A nanobody against a Ktedonobacterales carrier domain-containing protein

The starting design is a nanobody that rests mainly by its CDR2 loop on a carrier domain-containing protein from Ktedonobacterales. All structures and binding outcomes described here are computed predictions, not measurements.

The target, possibly one domain of the protein: MLHRDEIIKRLQIYVEQQVLDGRSHGVDEDTPLLEWGIINSMEMVRLLAFLREQFQVDIPPDKMVAAHFANLASIADLVLKTASEQRV

The starting nanobody: DVQLVESGGGLVHPGGSLRLSCAASGRTDSTNAMGWFRQAPGKDREFVAAITLLVGLLYYADSVQGRFTISRDNDKNSVYLQMNSLKPEDTAVYYCAAALNDNYVQREEFYDYWGRGTQVTVSS

Predicted starting complex, target first:
């Protein structure tokens, strides 16, 4: 069973290393990833691939709502909900 | 050069539904976002919904979230706006728009092509 805080931690590491080029400037679970431009369209493609590889989760088209990707917390919640729907 | 043609507008009672369609033609492979805007009499044109074409990221204005759904067909030449639980304040001319970029899809100044609009009237 994946816990929410573990998912947030893995997402935080991903964003700091792959999006911010190893620069850590206090990205936390509430940092506005879309509003601040941290995640653009190309980074979103890579993020979706990361979710597929790390959590075995394919986000359905109807859940590709910008609000779900606003910060690490919302992405983690999306991953948990999507994973529970795909297992059962 | 992209041409956009809206359809599906009409008169409907409050609580009703309409489905708007936007057919794109021309050099559509150069567009990366499509959206819907609306303009009520005496008001500025406002953002309604958009979809980015690379990843399919969906954007909704707060006033329509939960009631409207934007979608596209498999060949990417058409987008739709399903409008449910319609209210009198949804009365407006609805415009389809397309952009070469998928940045700032909620801002009308970043859209490069516009349709002529289709009237939606919600009235008793």
């Amino acid at each position: 069973m994946l816990h929410r805080d573990e998912i947030i931690k893995r997402l935080q590491i991903y964003v700091e290393q792959q999006v911010l080029d190893g620069r850590s400037h206090g990205v936390d679970e509430d940092t506005p990833l879309l509003e601040w431009g941290i995640i653009n369209s190309m980074e979103m493609v890579r993020l979706l691939a990361f979710l597929r590889e790390q959590f075995q989760v394919d986000i359905p088209p109807d859940k590709m709502v910008a609000a779900h990707f606003a910060n690490l917390a919302s992405i983690a919640d999306l991953v948990l909900k999507t994973a529970s729907e795909q297992r059962v | 050069d992209v041409q956009l043609v809206e359809s599906g507008g009409g008169l409907v009672h409050p609580g009703g539904s309409l489905r708007l369609s936007c057919a794109a033609s021309g050099r559509t492979d150069s567009t990366n976002a499509m959206g819907w805007f609306r303009q009520a009499p005496g008001k500025d044109r406002e953002f309604v919904a958009a979809i980015t074409l690379l990843v399919g990221l969906l954007y909704y204005a707060d006033s329509v979230q939960g009631r409207f759904t934007i979608s596209r067909d498999n060949d990417k030449n058409s987008v739709y706006l399903q409008m449910n639980s319609l209210k009198p304040e949804d009365t407006a001319v609805y415009y389809c728009a397309a952009a070469l970029n998928d940045n700032y899809v909620q801002r009308e100044e970043f859209y490069d092509y516009w349709g002529r609009g289709t009237q939606v009237t919600v009235s008793s």

Numbering runs sequentially along each chain. The binder's Leu54, Val55 and Leu57 cover a nonpolar target surface formed by Met44, Val45, Met64, Ala66 and Phe69. Binder Leu58 makes backbone-to-backbone hydrogen bonds with target Met64 and Ala66, while Asp102 in CDR3 hydrogen-bonds to target Ser41.

The first candidate has methionine in place of Gly56, arginine in place of Leu57 and proline in place of Tyr59. Gly56 grazes target Met64, Leu57 lies against target Met44, Met64, Ala66 and Phe69, and Tyr59 rests on that same Ala66. These swaps seem strongly unfavorable to predicted binding. No reliable pose emerges, plausibly because arginine brings charge to a nonpolar patch and proline constrains the backbone.

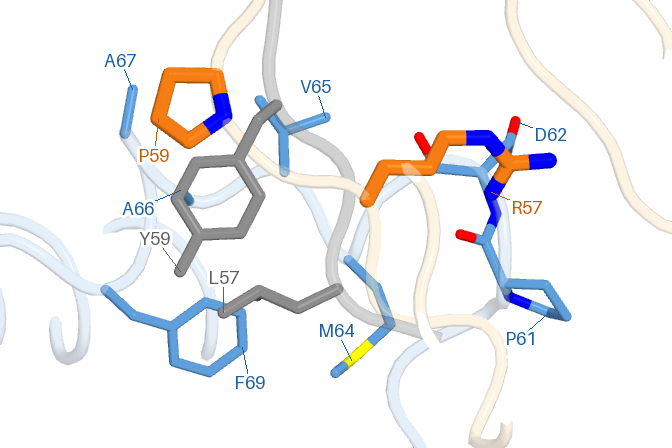
Arginine and proline in place of Leu57 and Tyr59, overlaid on the earlier pose near target Met64, Ala66 and Phe69, with old side chains gray, new ones orange and target residues blue. Only one of the repeated predictions is pictured each time, with dashes for its possible hydrogen bonds; the description keeps to bonds found in a majority of the models.

Another candidate puts isoleucine in place of Val55, tyrosine in place of Leu58 and serine in place of Asp102. On the target, the valine touches Met44 and Val45, the leucine Asp62, Met64 and Val65, and the aspartate Ser41. The predicted binding verdict: greatly worsened. Most contacts survive, apart from that with target Asp62, so they explain little of the decline.

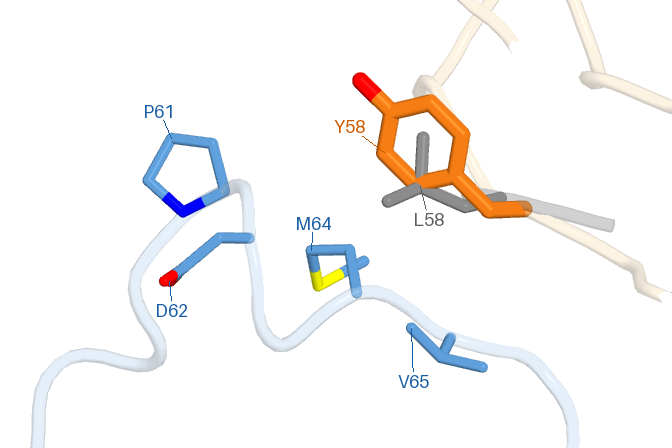
Tyrosine in place of Leu58, beside target Asp62, Met64 and Val65.

Consider phenylalanine, threonine and serine in place of Leu57, Leu58 and Tyr59, the stretch lying along target Met64 to Ala66. Relative to the best design so far, predicted affinity is sharply lowered. The binder cannot be placed with confidence; two small polar residues may cover this surface poorly.

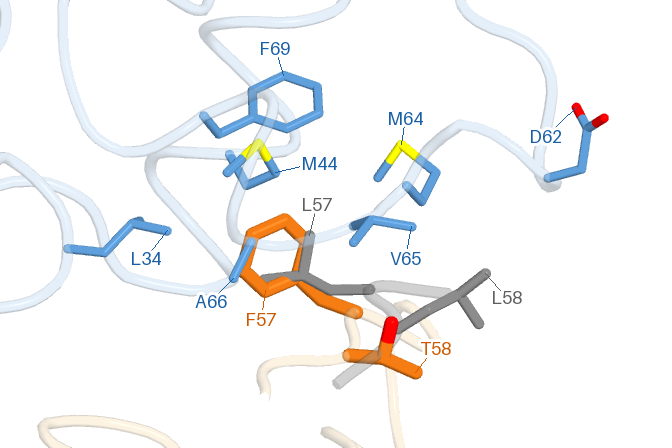
Phenylalanine and threonine in place of Leu57 and Leu58, near target Met44, Met64 and Phe69.

The same stretch next receives tyrosine in place of Leu57, methionine in place of Leu58 and phenylalanine in place of Tyr59. The combination appears highly unfavorable to modelled binding. The pose is uncertain, which suggests that hydrophobic character is insufficient without a matching shape.

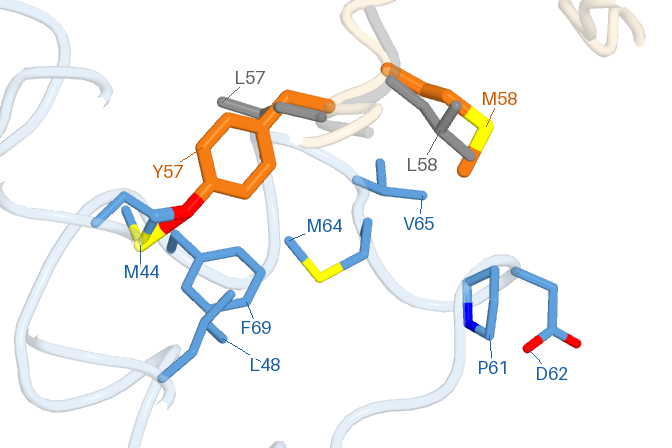
Tyrosine and methionine in place of Leu57 and Leu58, near target Met44, Met64 and Val65.

A further candidate has valine in place of Leu57, on the nonpolar patch, and serine in place of Asp102, the partner of target Ser41. The verdict on computed binding: much worse. No dependable pose results. Shortening both side chains may weaken two separate footholds at once.

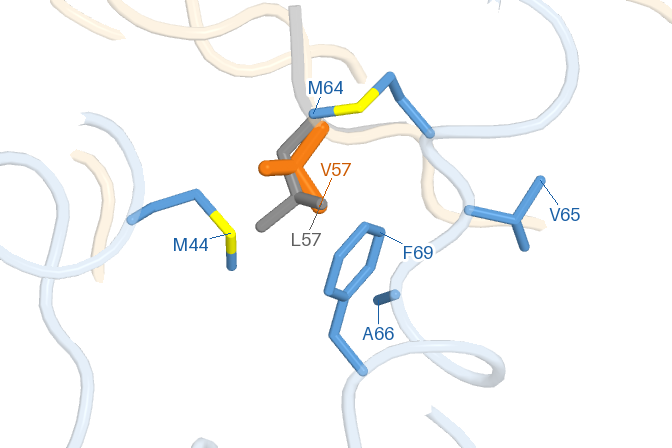
Valine in place of Leu57, near target Met44, Met64 and Phe69.

Take histidine in place of Gly56, glutamine in place of Leu57 and serine in place of Tyr59, which together face target Met64 and Ala66. Expected affinity falls far below that of the best design so far. The placement is unresolved, perhaps because polar groups give up water here without finding new partners.

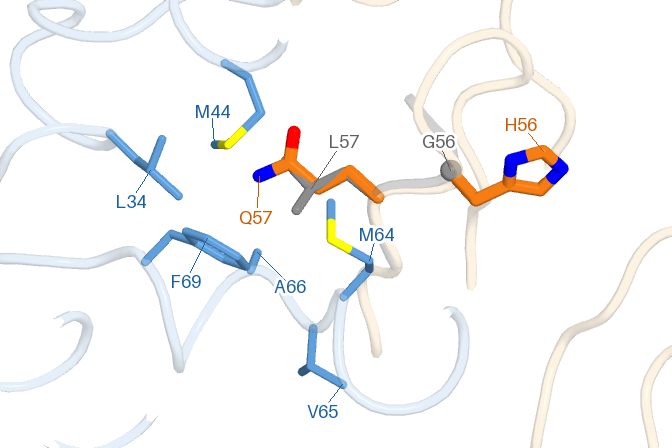
Histidine and glutamine in place of Gly56 and Leu57, overlaid on the earlier pose near target Met44, Met64 and Phe69.

In CDR3, a candidate puts phenylalanine in place of Tyr104 and valine in place of Phe110, neither of which touches the target steadily. It seems that the pair is favorable to predicted binding, and both swaps are carried forward. Phe104 just brushes target Glu35 and Val110 makes no lasting contact, so the contacts leave the gain unexplained.

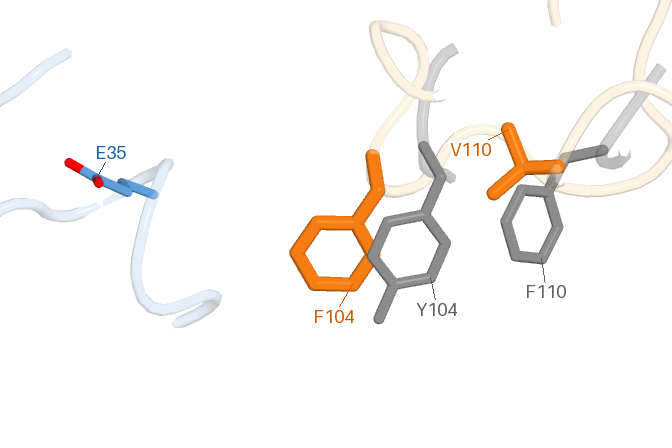
Phenylalanine and valine in place of Tyr104 and Phe110, with target Glu35.

Next come valine, isoleucine and phenylalanine in place of Leu57, Leu58 and Tyr59, which now cover target Met64, Val65, Ala66 and Phe69. The modelled binding verdict: greatly worsened. The backbone bonds persist, but Val57 meets target Met44 and Ala66 without reaching Met64 or Phe69, and Ile58 packs only against target Val65. Side chains that branch close to the backbone may fit this stretch poorly.

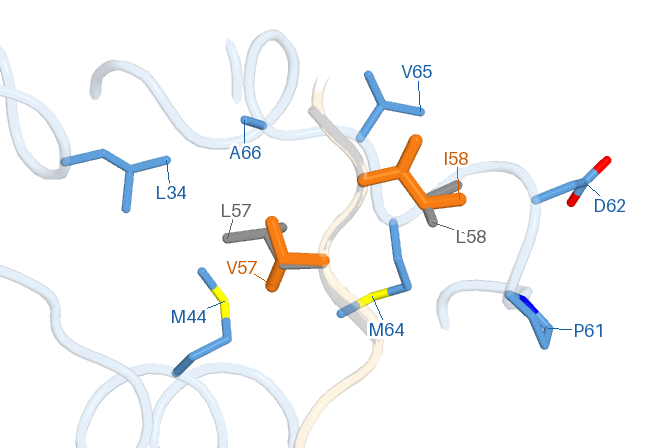
Valine and isoleucine in place of Leu57 and Leu58, near target Met44, Val65 and Ala66.

Consider lysine in place of Asn32, alanine in place of Gly56 and serine in place of Asn101. Only the glycine reaches the target, lightly, at Met64. Predicted affinity is neither clearly raised nor lowered, and the swaps are dropped. The contacts stay the same, suggesting tolerant, peripheral positions.

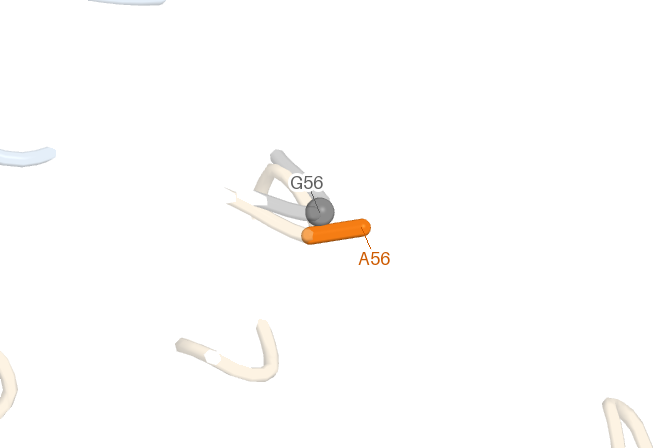
Alanine in place of Gly56, with no target residue near enough to draw.

Another candidate has phenylalanine in place of Leu58, which lies on target Met64 and Val65, and asparagine in place of Asp102, which bonds to target Ser41. In the best design so far, these appear strongly unfavorable to computed binding. The hydrogen bonds remain, but Phe58 loses packing against target Met64, as does binder Leu54 against target Ser41. The bulky ring, the lost charge or both could be responsible.

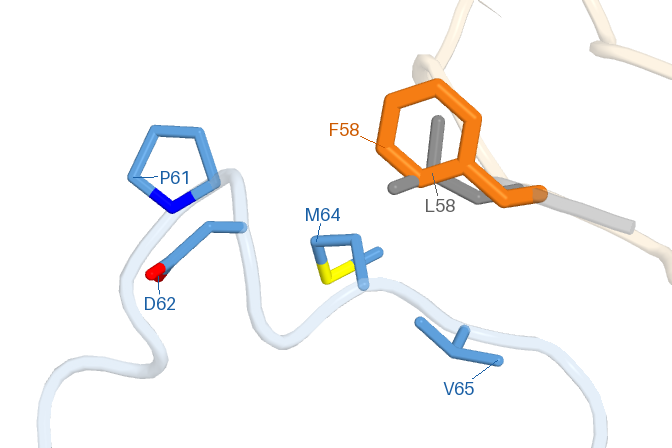
Phenylalanine in place of Leu58, beside target Asp62, Met64 and Val65.

Methionines then stand in place of Leu57 and Tyr59, both touching target Ala66, with tyrosine in place of Asn103, which skims target Asn40. The verdict on predicted binding: far worse. Met57 adds target Met44 and Val65 to its contacts, but Met59 scarcely reaches Ala66 and Tyr103 has no steady partner. Wider contact by a flexible chain may not make up for a looser fit nearby.

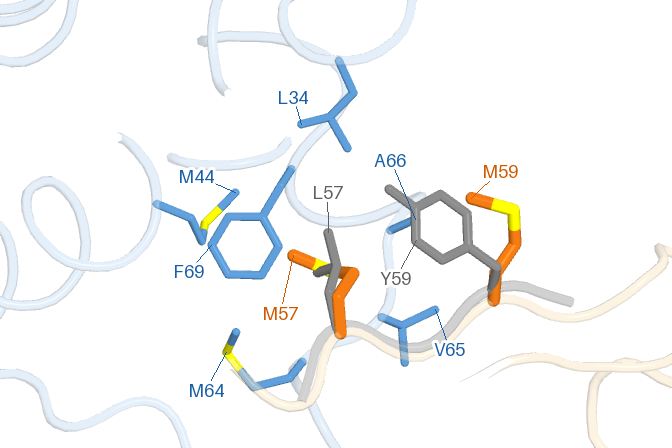
Methionines in place of Leu57 and Tyr59, near target Met44, Ala66 and Phe69.

Take tyrosines in place of Leu57 and Leu58, the pair covering target Met64, Val65, Ala66 and Phe69. Against the best design so far, modelled affinity is greatly lowered. No convincing pose is found, possibly because the rings crowd the closely paired backbones.

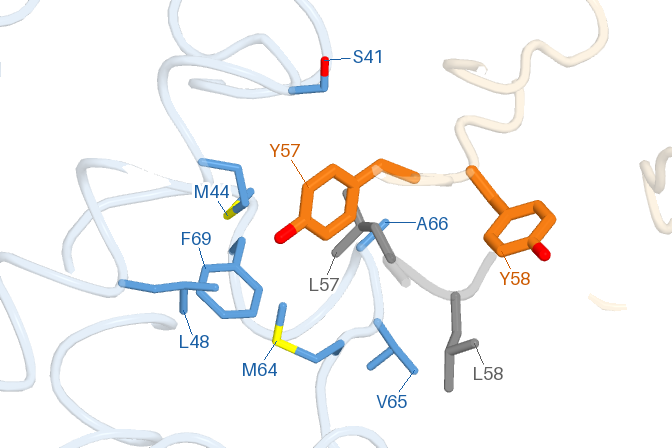
Tyrosines in place of Leu57 and Leu58, near target Met64, Val65 and Phe69.

The next candidate puts isoleucine in place of Leu54, which rests on target Ser41, and glutamine in place of Leu57, on the nonpolar patch. The swaps seem very unfavorable to predicted binding. The pose is again unreliable; glutamine is near leucine in size, but its amide probably suits these surroundings badly.

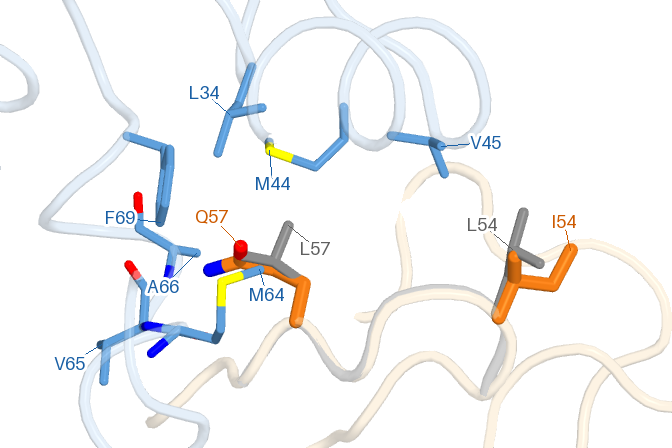
Isoleucine and glutamine in place of Leu54 and Leu57, overlaid on the earlier pose near target Val45, Met64 and Phe69.

Another has lysine in place of Asn32, valine in place of Thr52 and serine in place of Ala99, one in each CDR and none in steady contact with the target. The computed binding verdict: improved, and all three are kept. Only Val52 reaches the target, grazing Ser41. Elsewhere, Leu54 gains target Met42, Leu57 gains target Val65, and Asp102 adds a bond to the backbone of target Ser41. The effect may be indirect, through loop positioning, and no single swap can be credited.

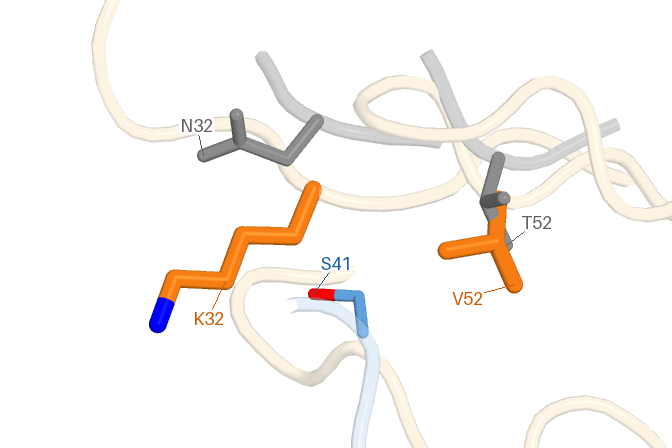
Valine and lysine in place of Thr52 and Asn32, with target Ser41.

Consider threonine in place of Val55, alanine in place of Gly56 and leucine in place of Asn103. On the target, the valine covers Met44 and Val45, the glycine grazes Met64, and the asparagine now touches Asn40 and bonds to the Ile39 backbone. Expected affinity is about level with the best design so far, which stands. Thr55 trades target Val45 for Ser41, while Leu103 loses the hydrogen bond but adds packing against target Gly37. Gains and losses may cancel.

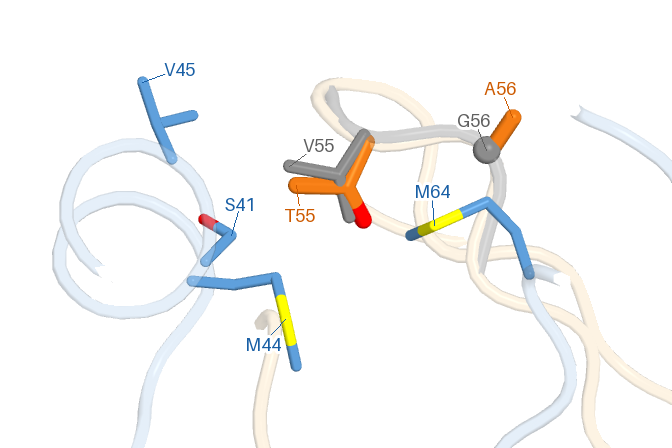
Threonine and alanine in place of Val55 and Gly56, near target Ser41, Met44 and Met64.

A further candidate has arginine in place of Tyr59, which rests on target Ala66, and glycine in place of Phe104, which now lies against target Trp36 and Gly37. Together they appear strongly unfavorable to modelled binding. Arg59 still reaches Ala66, but Gly104 makes no steady contact, Leu57 shifts from target Val65 and Phe69 to Met44, and Asp102 loses its bond to the target backbone. Removing the two rings may let the whole binder slip.

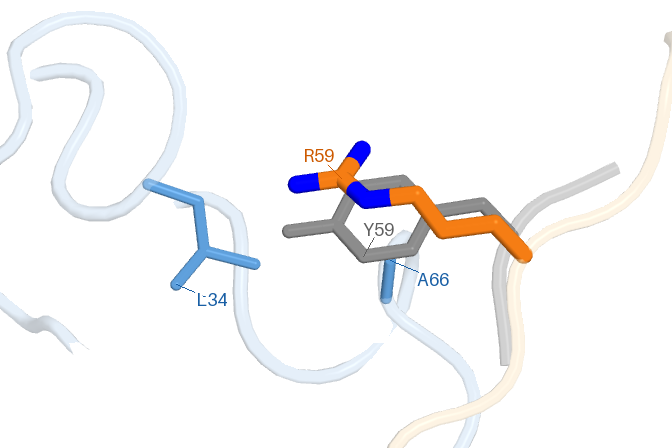
Arginine in place of Tyr59, near target Leu34 and Ala66.

Next are tyrosine in place of Leu54, which covers target Ser41, Met42 and Val45, and isoleucine in place of Val55, on target Met44 and Val45. The predicted binding verdict: worsened. Tyr54 only skims the leucine's partners and Ile55 exchanges Val45 for Ser41. Asp102 loses its bond to the target backbone and Phe104 leaves target Trp36, so the added bulk may disturb both loops.

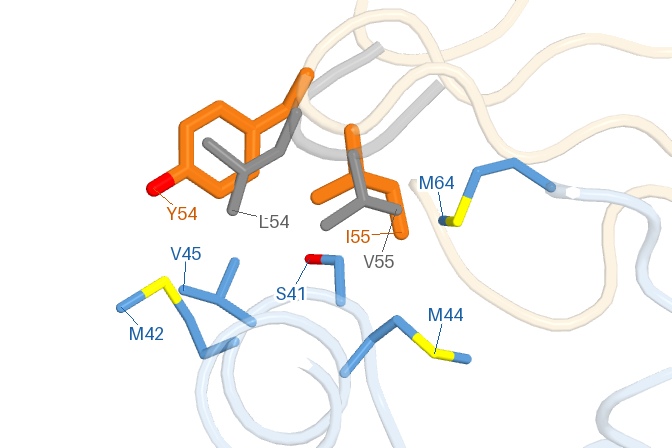
Tyrosine and isoleucine in place of Leu54 and Val55, near target Ser41, Met42, Met44 and Val45.

Consider alanine in place of Gly56, glycine in place of Leu58 and glutamine in place of Asn103. The first two old residues meet target Met64, the leucine also covering Val65, while the asparagine engages target Ile39 and Asn40. Relative to the best design so far, predicted affinity is raised, and the swaps are kept. Ala56 still grazes Met64, Gly58 retains the backbone bonds, and binder Tyr60 comes to rest on target Val65. Gln103 bonds to the target backbone at Gly37 and Ile39 and packs against Gly37 and Asn40. Its longer reach plausibly helps, although its contribution is not isolated.

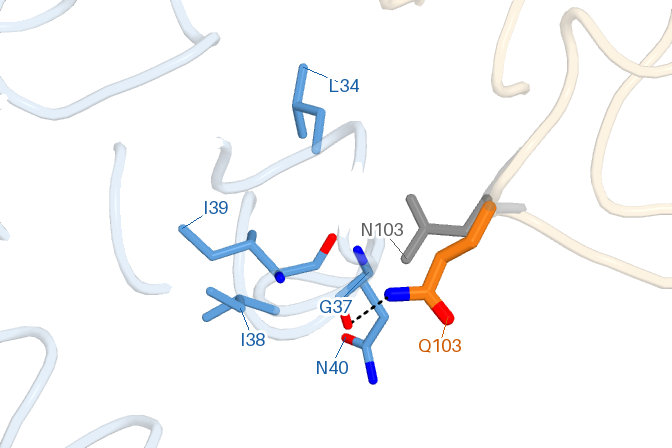
Glutamine in place of Asn103, beside target Gly37, Ile39 and Asn40.

This candidate is the best overall, with a confidently modelled interface and far better predicted binding than the start. It carries Lys32, Val52, Ala56, Gly58, Ser99, Gln103, Phe104 and Val110.

Its sequence: DVQLVESGGGLVHPGGSLRLSCAASGRTDSTKAMGWFRQAPGKDREFVAAIVLLVALGYYADSVQGRFTISRDNDKNSVYLQMNSLKPEDTAVYYCAASLNDQFVQREEVYDYWGRGTQVTVSS

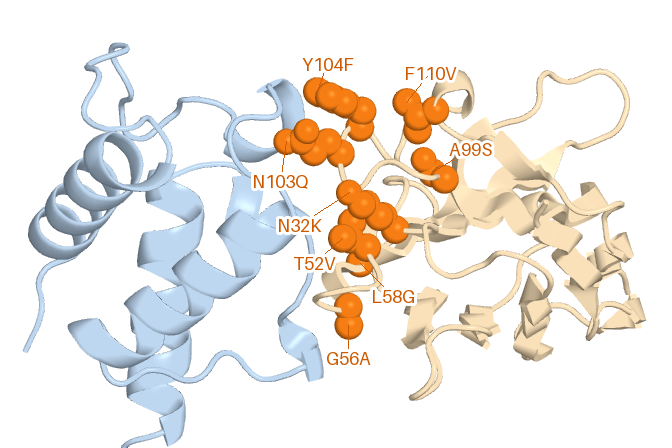
The final complex, with the target pale blue, the binder pale orange and side chains that differ from the start as orange spheres.

The predictions favor a binder whose CDR2 pairs its backbone with target Met64 and Ala66 and lays medium-sized aliphatic side chains on the adjoining surface. Leu57 appears central: every candidate replacing it fares far worse, though always with other swaps present. Leucine suits position 54, valine or perhaps threonine suits 55, and tyrosines at 59 and 60 cover target Ala66 and Val65. Position 58 seems to work through its backbone, since glycine suffices there.

In CDR3, the predictions favor aspartate at 102 for target Ser41, glutamine at 103 for the target's loop backbone, and phenylalanine at 104 against target Trp36 and Gly37. With the caution that all swaps come in groups, they argue against polar, charged or differently shaped residues at 57, aromatic rings at 54 or 58, and the loss of Tyr59, the charge at 102 or the ring at 104.